Side-chain swaps in a nanobody directed at a putative zinc ribbon protein

Target, a putative zinc ribbon domain-containing protein from unclassified Bacteroidota: MEKQICQSCGITLTEENKGLNADKSQNEEYCHYCFNYGEFTEPKMTLDLQIKKLSEMAISNFNLSEDEALTMAKKTLPKLKRWQH

Starting binder, a 122-residue nanobody (VHH): QVQLQESGGGSVQPGGSLTLSCAASGYTKGFFISGWFRQAPGKENEGVAAILVGVGTATYADSVKGRFTISRDNAKDTVYLRMNSLKPEDTAIYYCASVKKPSVDSSDLLYWGQGTQVTVSS

Backbone model:
Amino acid sequence: MEKQICQSCGITLTEENKGLNADKSQNEEYCHYCFNYGEFTEPKMTLDLQIKKLSEMAISNFNLSEDEALTMAKKTLPKLKRWQH
Amino acid sequence: QVQLQESGGGSVQPGGSLTLSCAASGYTKGFFISGWFRQAPGKENEGVAAILVGVGTATYADSVKGRFTISRDNAKDTVYLRMNSLKPEDTAIYYCASVKKPSVDSSDLLYWGQGTQVTVSS
């Protein structure tokens, strides 16, 4: 089953977690953790910082090694629209 | 209330296979990361595998690479751990866990299952 994913963090988009455009309509590309009211919630976030953030979550929450966590993040995040040039 | 329930544990001979399931129930959907831990008697909790639920990217501990596969079925809100080529060292209670939120600032949205026993006896 194909579902839309947040193009900033990779979470599955649901009716509950979609971000809002400036006109308060639902954004179809970003979740509300990353994007709200037409703006990114962390506008200074970079790909490298997002990789670090995801890696830290995997280490702290799932007891994975740094190498395992970085591999997962580096395979995923660069492919998302927000991080492509 | 979000609840995670593991199933699929049991006893097998070395070389056998088992598939564990972790079903989520409640009103919450759209987990960010889900994964499996295990705890053998007298040992600390060991991370086994994790998956980014939306995109499907997975990672594994070195001790299980090539033998275990984590996957998900988002339509059923279920995560699986397929375990092949089981060894006595894999004997443990296996727990699933899920993080709902893509933020390190709030780990209070980490949900745990109750655990399921896997026993690999020679």
């Amino acid at each position: 089953m194909e579902k839309q994913i947040c193009q900033s963090c990779g979470i599955t988009l649901t009716e509950e977690n979609k971000g809002l455009n400036a006109d308060k309509s639902q954004n179809e590309e970003y979740c509300h953790y990353c994007f709200n009211y037409g703006e990114f919630t962390e506008p200074k976030m970079t790909l490298d910082l997002q990789i670090k953030k995801l890696s830290e979550m995997a280490i702290s929450n799932f007891n994975l090694s740094e190498d395992e966590a970085l591999t997962m993040a580096k395979k995923t995040l660069p492919k998302l629209k927000r991080w492509q040039h | 209330q979000v609840q995670l329930q593991e199933s699929g544990g049991g006893s097998v001979q070395p070389g056998g296979s088992l598939t564990l399931s972790c079903a989520a129930s409640g009103y919450t959907k759209g987990f960010f990361i889900s994964g499996w831990f295990r705890q053998a008697p007298g040992k600390e909790n060991e991370g086994v595998a994790a998956i980014l639920v939306g995109v499907g990217t997975a990672t594994y501990a070195d001790s299980v690479k090539g033998r275990f596969t984590i996957s998900r079925d988002n339509a059923k809100d279920t995560v699986y751990l397929r375990m092949n080529s089981l060894k006595p060292e894999d004997t443990a209670i296996y727990y699933c866990a899920s993080v709902k939120k893509p933020s390190v600032d709030s780990s209070d949205l980490l949900y745990w299952g109750q655990g399921t026993q896997v026993t690999v006896s020679s």

The site combines a helical surface of the target, bearing Leu54, Met57, Asn61, Phe62, Glu68, Met72 and Thr76, with loop residues including Ile5, Cys9, Ile11 and Tyr33. The starting binder meets it with all three CDRs and part of its framework. Residues are numbered sequentially along each chain, not by an antibody scheme. All structures and binding outcomes here are computed predictions, not measurements. Each variant is made from and compared with the best design so far, called the current lead.

With F32I, predicted affinity falls sharply. In CDR1 of the starting binder, Phe32 lies against target Cys9, Ile11, Leu54 and Met57, spanning loop and helix. Isoleucine keeps only Ile11 and Met57, and binder Pro102 also loses target Cys9. The smaller, branched side chain probably cannot fill the space the ring occupies, and new contacts elsewhere do not compensate. Phe32 stays.

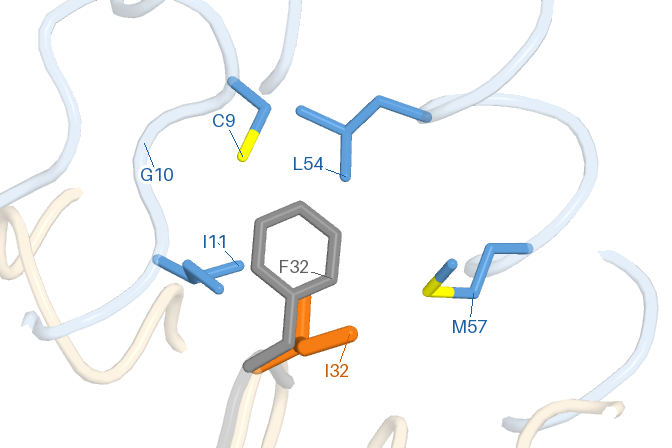
F32I, with the old side chain in gray, the new one in orange, and target Cys9, Ile11, Leu54 and Met57 in blue. The close-ups each come from a single predicted structure, whose polar contacts are dashed; a bond that most other predictions lack is treated as absent in the text.

For K101G, computed binding is about the same as for the current lead. Lys101 in binder CDR3 rests on target Tyr33, whereas glycine only grazes that ring and target Ile11 and Met57. Removing the whole side chain costs little, which suggests that this contact contributes little on balance. The swap is not kept.

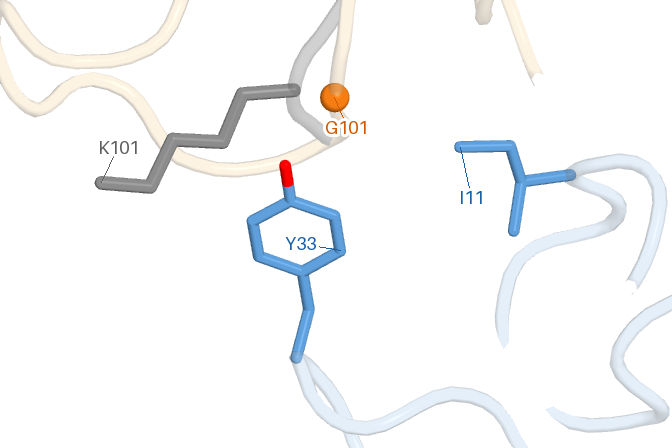
K101G beside target Ile11 and Tyr33.

The binder with G35I/G54N is predicted to fall far short of the current lead. Binder Gly35 in CDR1 lies just within reach of target Phe62, and Gly54 in CDR2 skims target Ile5, Gly10 and Thr12. The variant cannot be placed reliably on the target, so its contacts are unknown. Either glycine may provide clearance or backbone freedom, but the paired swaps leave the cause open. Both are discarded.

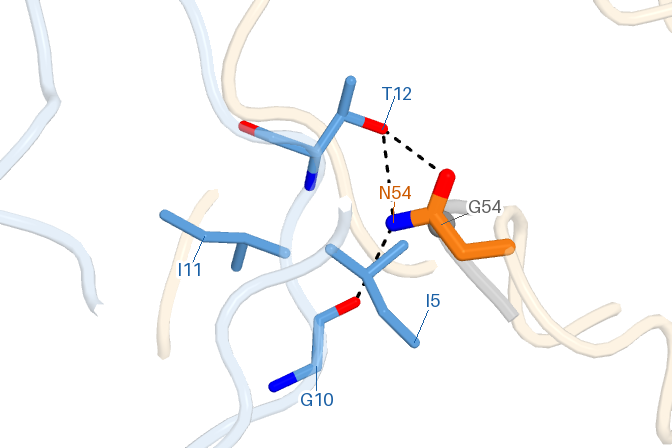
G54N beside target Ile5, Gly10, Ile11 and Thr12.

The expected effect of I33M on affinity is beneficial. Ile33 in binder CDR1 contacts target Met57 and Phe62; methionine keeps Phe62 and exchanges Met57 for Ala58. Its longer, unbranched chain may follow this nonpolar helix surface more closely. Framework Lys65 also gains a salt bridge to target Glu68, while binder Val55, Thr57 and Asp62 give up contacts, so the benefit may partly reflect a wider adjustment. This variant becomes the current lead.

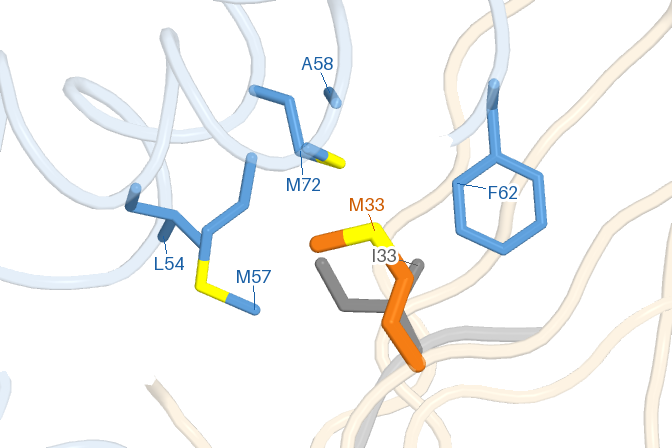
I33M among target Leu54, Met57, Ala58, Phe62 and Met72.

Carrying S103K, the binder forms a modelled interaction about as strong as that of the current lead. Ser103 in CDR3 has only glancing contact with target Lys53, Met57 and Asn61, and lysine remains just as loosely associated with the latter two. The added charge finds no evident partner, and serine is retained.

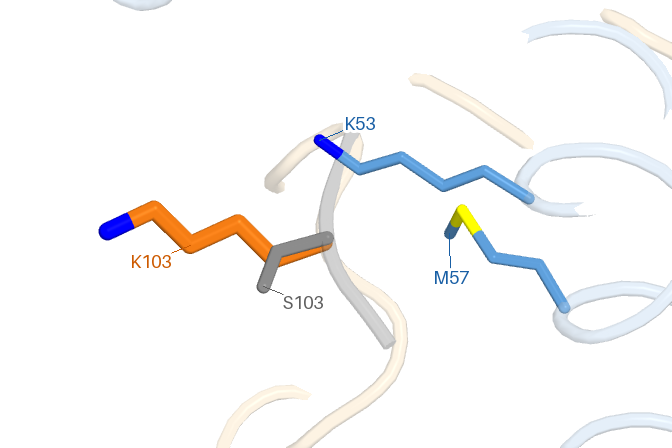
S103K near target Lys53 and Met57.

With K100R, predicted affinity is essentially flat. Both lysine and arginine at this CDR3 position merely brush target Ile11 and Tyr33. The swap preserves the positive charge, and the larger guanidinium group makes no new interaction. The current lead is unchanged.

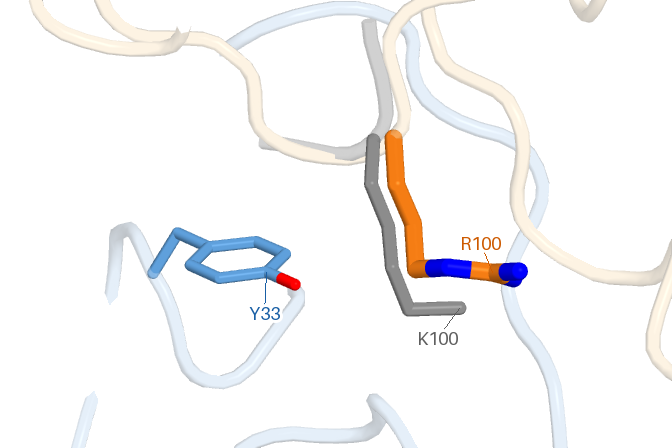
K100R near target Tyr33.

For G54I, computed binding is weaker than for the current lead. Isoleucine settles against target Ile5 and Thr12, which the CDR2 glycine hardly reaches, and binder Phe31 gains a backbone hydrogen bond to Thr12. However, binder Phe32 and Pro102 both lose target Cys9, and binder Lys101 leaves target Tyr33. The extra bulk seems to shift the binder along the target loops, trading established contacts for less useful ones. Gly54 stays.

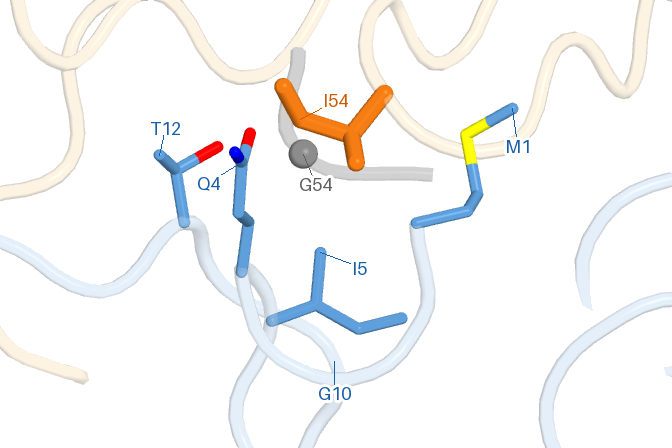
G54I beside target Gln4, Ile5, Gly10 and Thr12.

The binder with L52W is predicted to underperform the current lead. Leu52 in CDR2 sits among target Leu54, Met72 and Thr76. Tryptophan keeps Leu54 but meets target Ala73 and Leu77 in place of the other two. Although both side chains are hydrophobic, the large, rigid indole probably matches the shape of this patch less well. Leucine is retained.

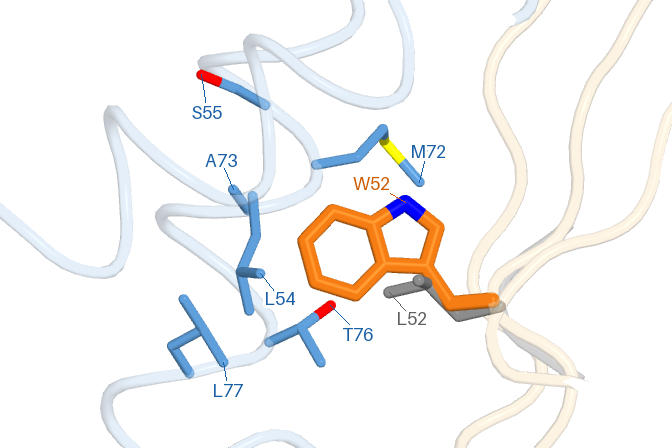
L52W among target Leu54, Met72, Ala73, Thr76 and Leu77.

The expected effect of G35V on affinity is detrimental. Valine makes firm contact with target Phe62, where glycine makes almost none, but binder Phe37 and Ala50 lose their hold on that same ring. Binder Lys65 also lies less closely against target Glu68. A side chain at binder position 35 appears to crowd the arrangement around Phe62, which would also fit the result for G35I/G54N. The swap is dropped.

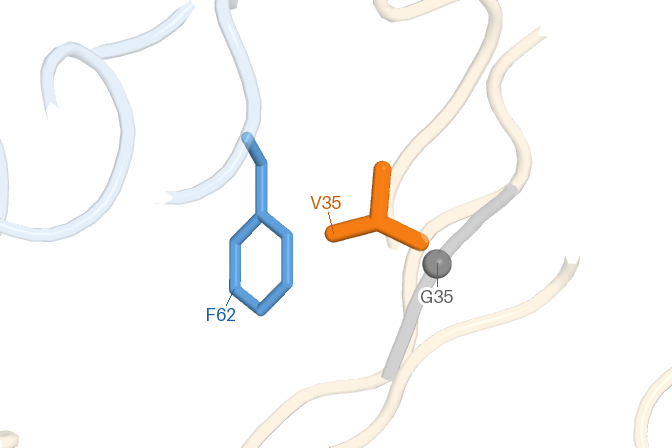
G35V beside target Phe62.

Carrying P102F, the binder forms an interaction predicted to roughly match that of the current lead. Pro102 in CDR3 contacts target Cys9 and Tyr33. Phenylalanine keeps Cys9, leaves Tyr33 and extends to target Gln50, Lys53, Leu54 and Met57. CDR1 also gains contacts with target Thr14 and Glu16, while binder Thr59 and Val99 loosen from target Glu68 and Asn61, respectively. Gains and losses may cancel, and proline stays.

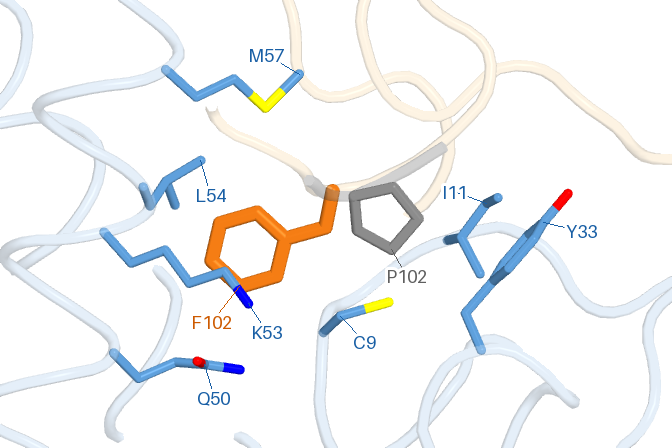
P102F among target Cys9, Tyr33, Gln50, Lys53, Leu54 and Met57.

With L110M, predicted affinity rises. Leu110 in binder CDR3 scarcely reaches target Asn61, whereas methionine lies against both Asn61 and Phe62. Binder Thr57 also regains target Lys75. The flexible thioether chain, a common partner for aromatic rings, plausibly adds cover to Phe62 without displacing the binder residues already there. The current lead now carries I33M/L110M.

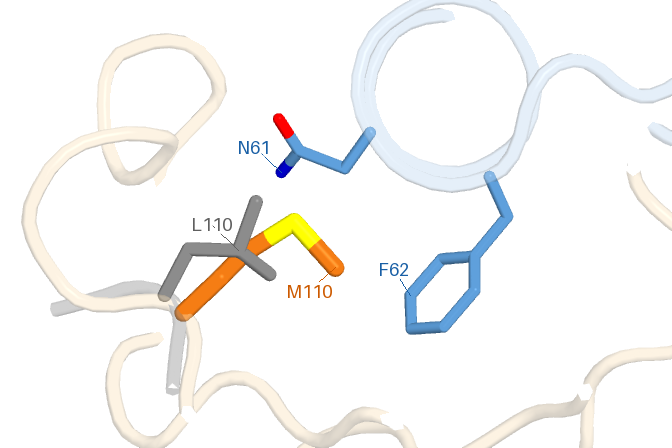
L110M beside target Asn61 and Phe62.

For S103T, computed binding is little changed. Threonine adds a methyl group to the CDR3 serine but still only skirts target Met57 and Asn61. Together with S103K, this suggests a tolerant position at the margin of the interface. The swap is not adopted.

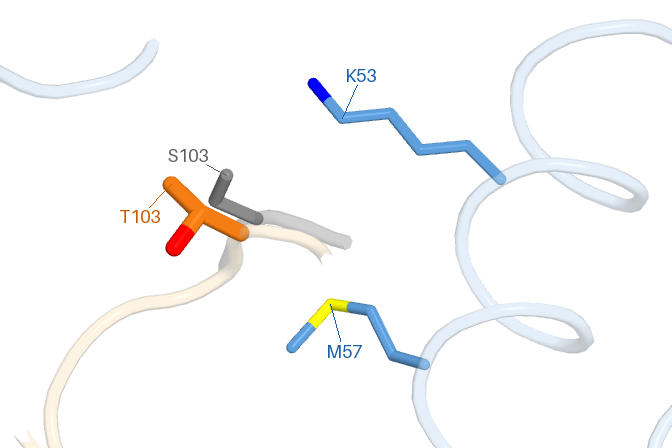
S103T near target Lys53 and Met57.

The binder with A97I is predicted to bind less well than the current lead. At the base of CDR3, Ala97 is only marginally in contact with target Phe62. Isoleucine presses against the ring, but binder Met110 loses it. As with G35V, a larger residue seems to displace an existing partner of Phe62, and new contacts from binder Met33 and Val99 to target methionines do not make up the difference. Alanine stays.

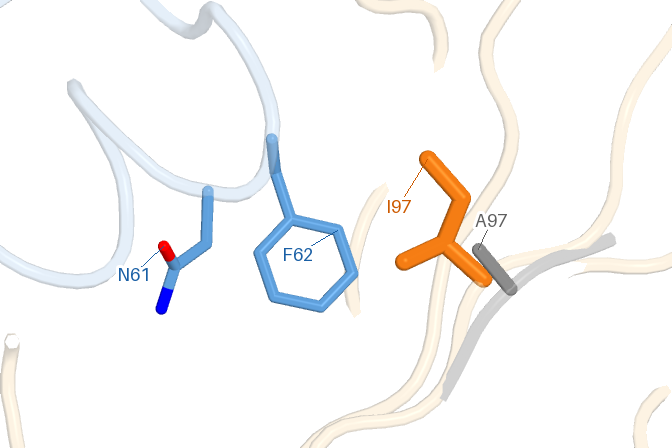
A97I beside target Asn61 and Phe62.

No appreciable effect on affinity is expected from F31V. Phenylalanine and valine at this CDR1 position both make only faint contact with target Ile11. Unlike the neighboring binder Phe32, this ring appears dispensable. The current lead keeps Phe31.

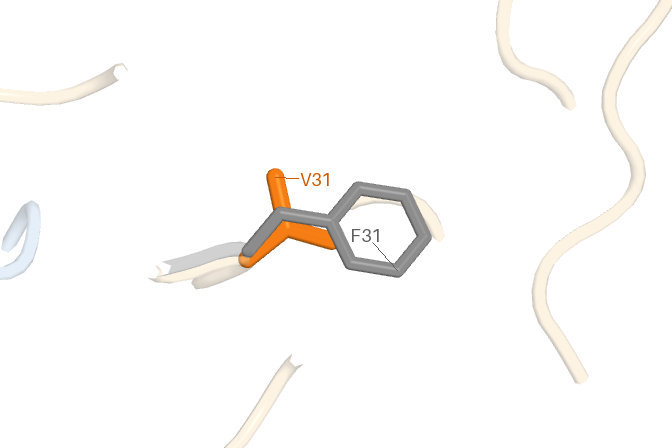
F31V, with no target residue close enough to be drawn.

Carrying S106V/M110D, the binder forms a weaker modelled interaction than the current lead. In CDR3, Ser106 grazes target Asn61 and Met110 rests on Asn61 and Phe62, but neither replacement holds a stable contact. Binder Leu109 reaches Phe62 instead. A short, charged aspartate is a poor substitute for methionine beside an aromatic ring and is a plausible cause, although the two swaps are not tested separately. Neither is kept.

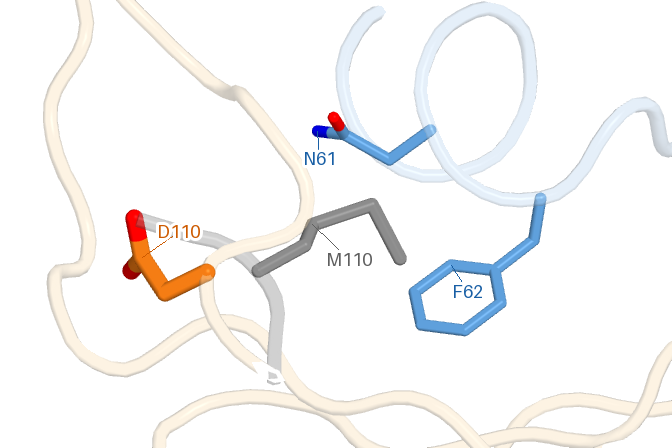
M110D beside target Asn61 and Phe62.

For G30S, computed binding stays about level with the current lead. Gly30 in binder CDR1 passes lightly over target Ile11, Thr12, Thr14 and Asn17, and serine retains only the slight contact with Ile11. Its hydroxyl gains no hydrogen bond to these target residues, and glycine is retained.

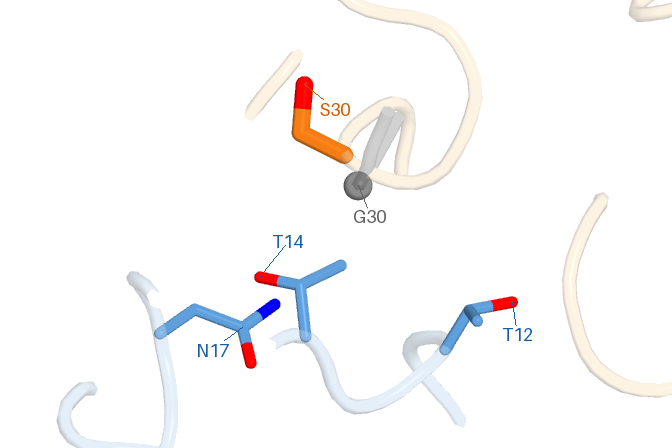
G30S near target Thr12, Thr14 and Asn17.

The binder with F31L/K100R is predicted to outbind the current lead. Like the residues they replace, Leu31 only brushes target Ile11, and Arg100 only brushes target Ile11 and Tyr33. Farther away, binder Thr59 gains a hydrogen bond to the backbone of target Ala69, framework Asp62 gains one to target Ser65, and binder Val99 loses target Asn61. The new bonds may help, but the local contacts do not explain the gain. K100R alone is neutral in an earlier lead and F31L is not tested alone, so neither can take the credit. Both are carried forward.

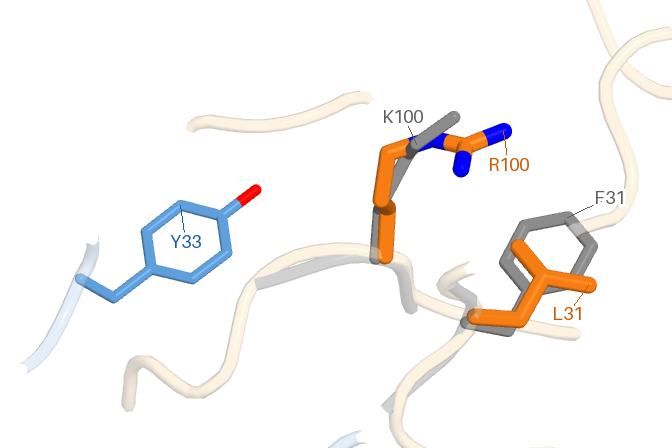
F31L/K100R, shown with target Tyr33.

The best design overall carries F31L/I33M/K100R/L110M. It has a confidently modelled interface and is predicted to bind far better than the starting nanobody.

Final binder: QVQLQESGGGSVQPGGSLTLSCAASGYTKGLFMSGWFRQAPGKENEGVAAILVGVGTATYADSVKGRFTISRDNAKDTVYLRMNSLKPEDTAIYYCASVRKPSVDSSDLMYWGQGTQVTVSS

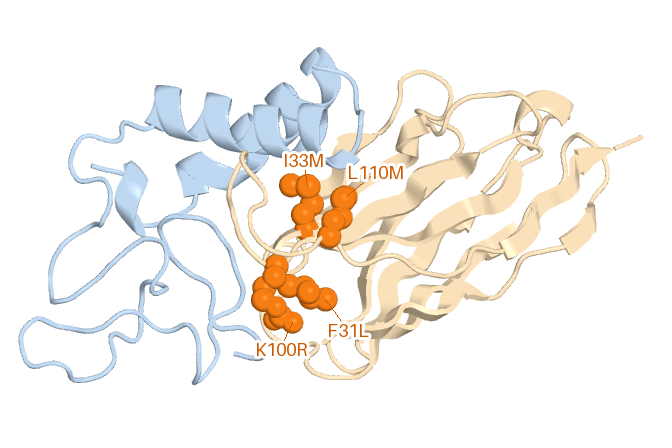
The final complex, with the target in pale blue, the binder in pale orange, and the side chains changed by F31L/I33M/K100R/L110M as orange spheres.

For this target, the predictions favor a binder that surrounds target Phe62 with well-fitted nonpolar side chains. Flexible methionines at binder positions 33 and 110 do this alongside Phe37, Ala50 and Val99. The aromatic ring of binder Phe32 is preferred for bridging target Cys9 and Ile11 to Leu54 and Met57, and a medium-sized leucine at binder position 52 suits target Leu54, Met72 and Thr76. Polar contacts complete the modelled interface, although no swap tests them directly: binder Thr57 with target Thr76, binder Thr59 with the backbone of target Glu68 and Ala69, binder Asp62 with target Ser65, and binder Lys65 with target Glu68.

The predictions disfavor trading the ring at binder position 32 for isoleucine, placing tryptophan at 52, adding branched bulk at Gly35, Gly54 or Ala97, and probably putting an acid at 110. The single swaps tried at binder positions 30, 31 and 100 to 103 change little, although a pair of swaps among these positions can still matter. Added contact is most promising where it extends the cover of target Phe62 and leaves that ring's existing partners in place.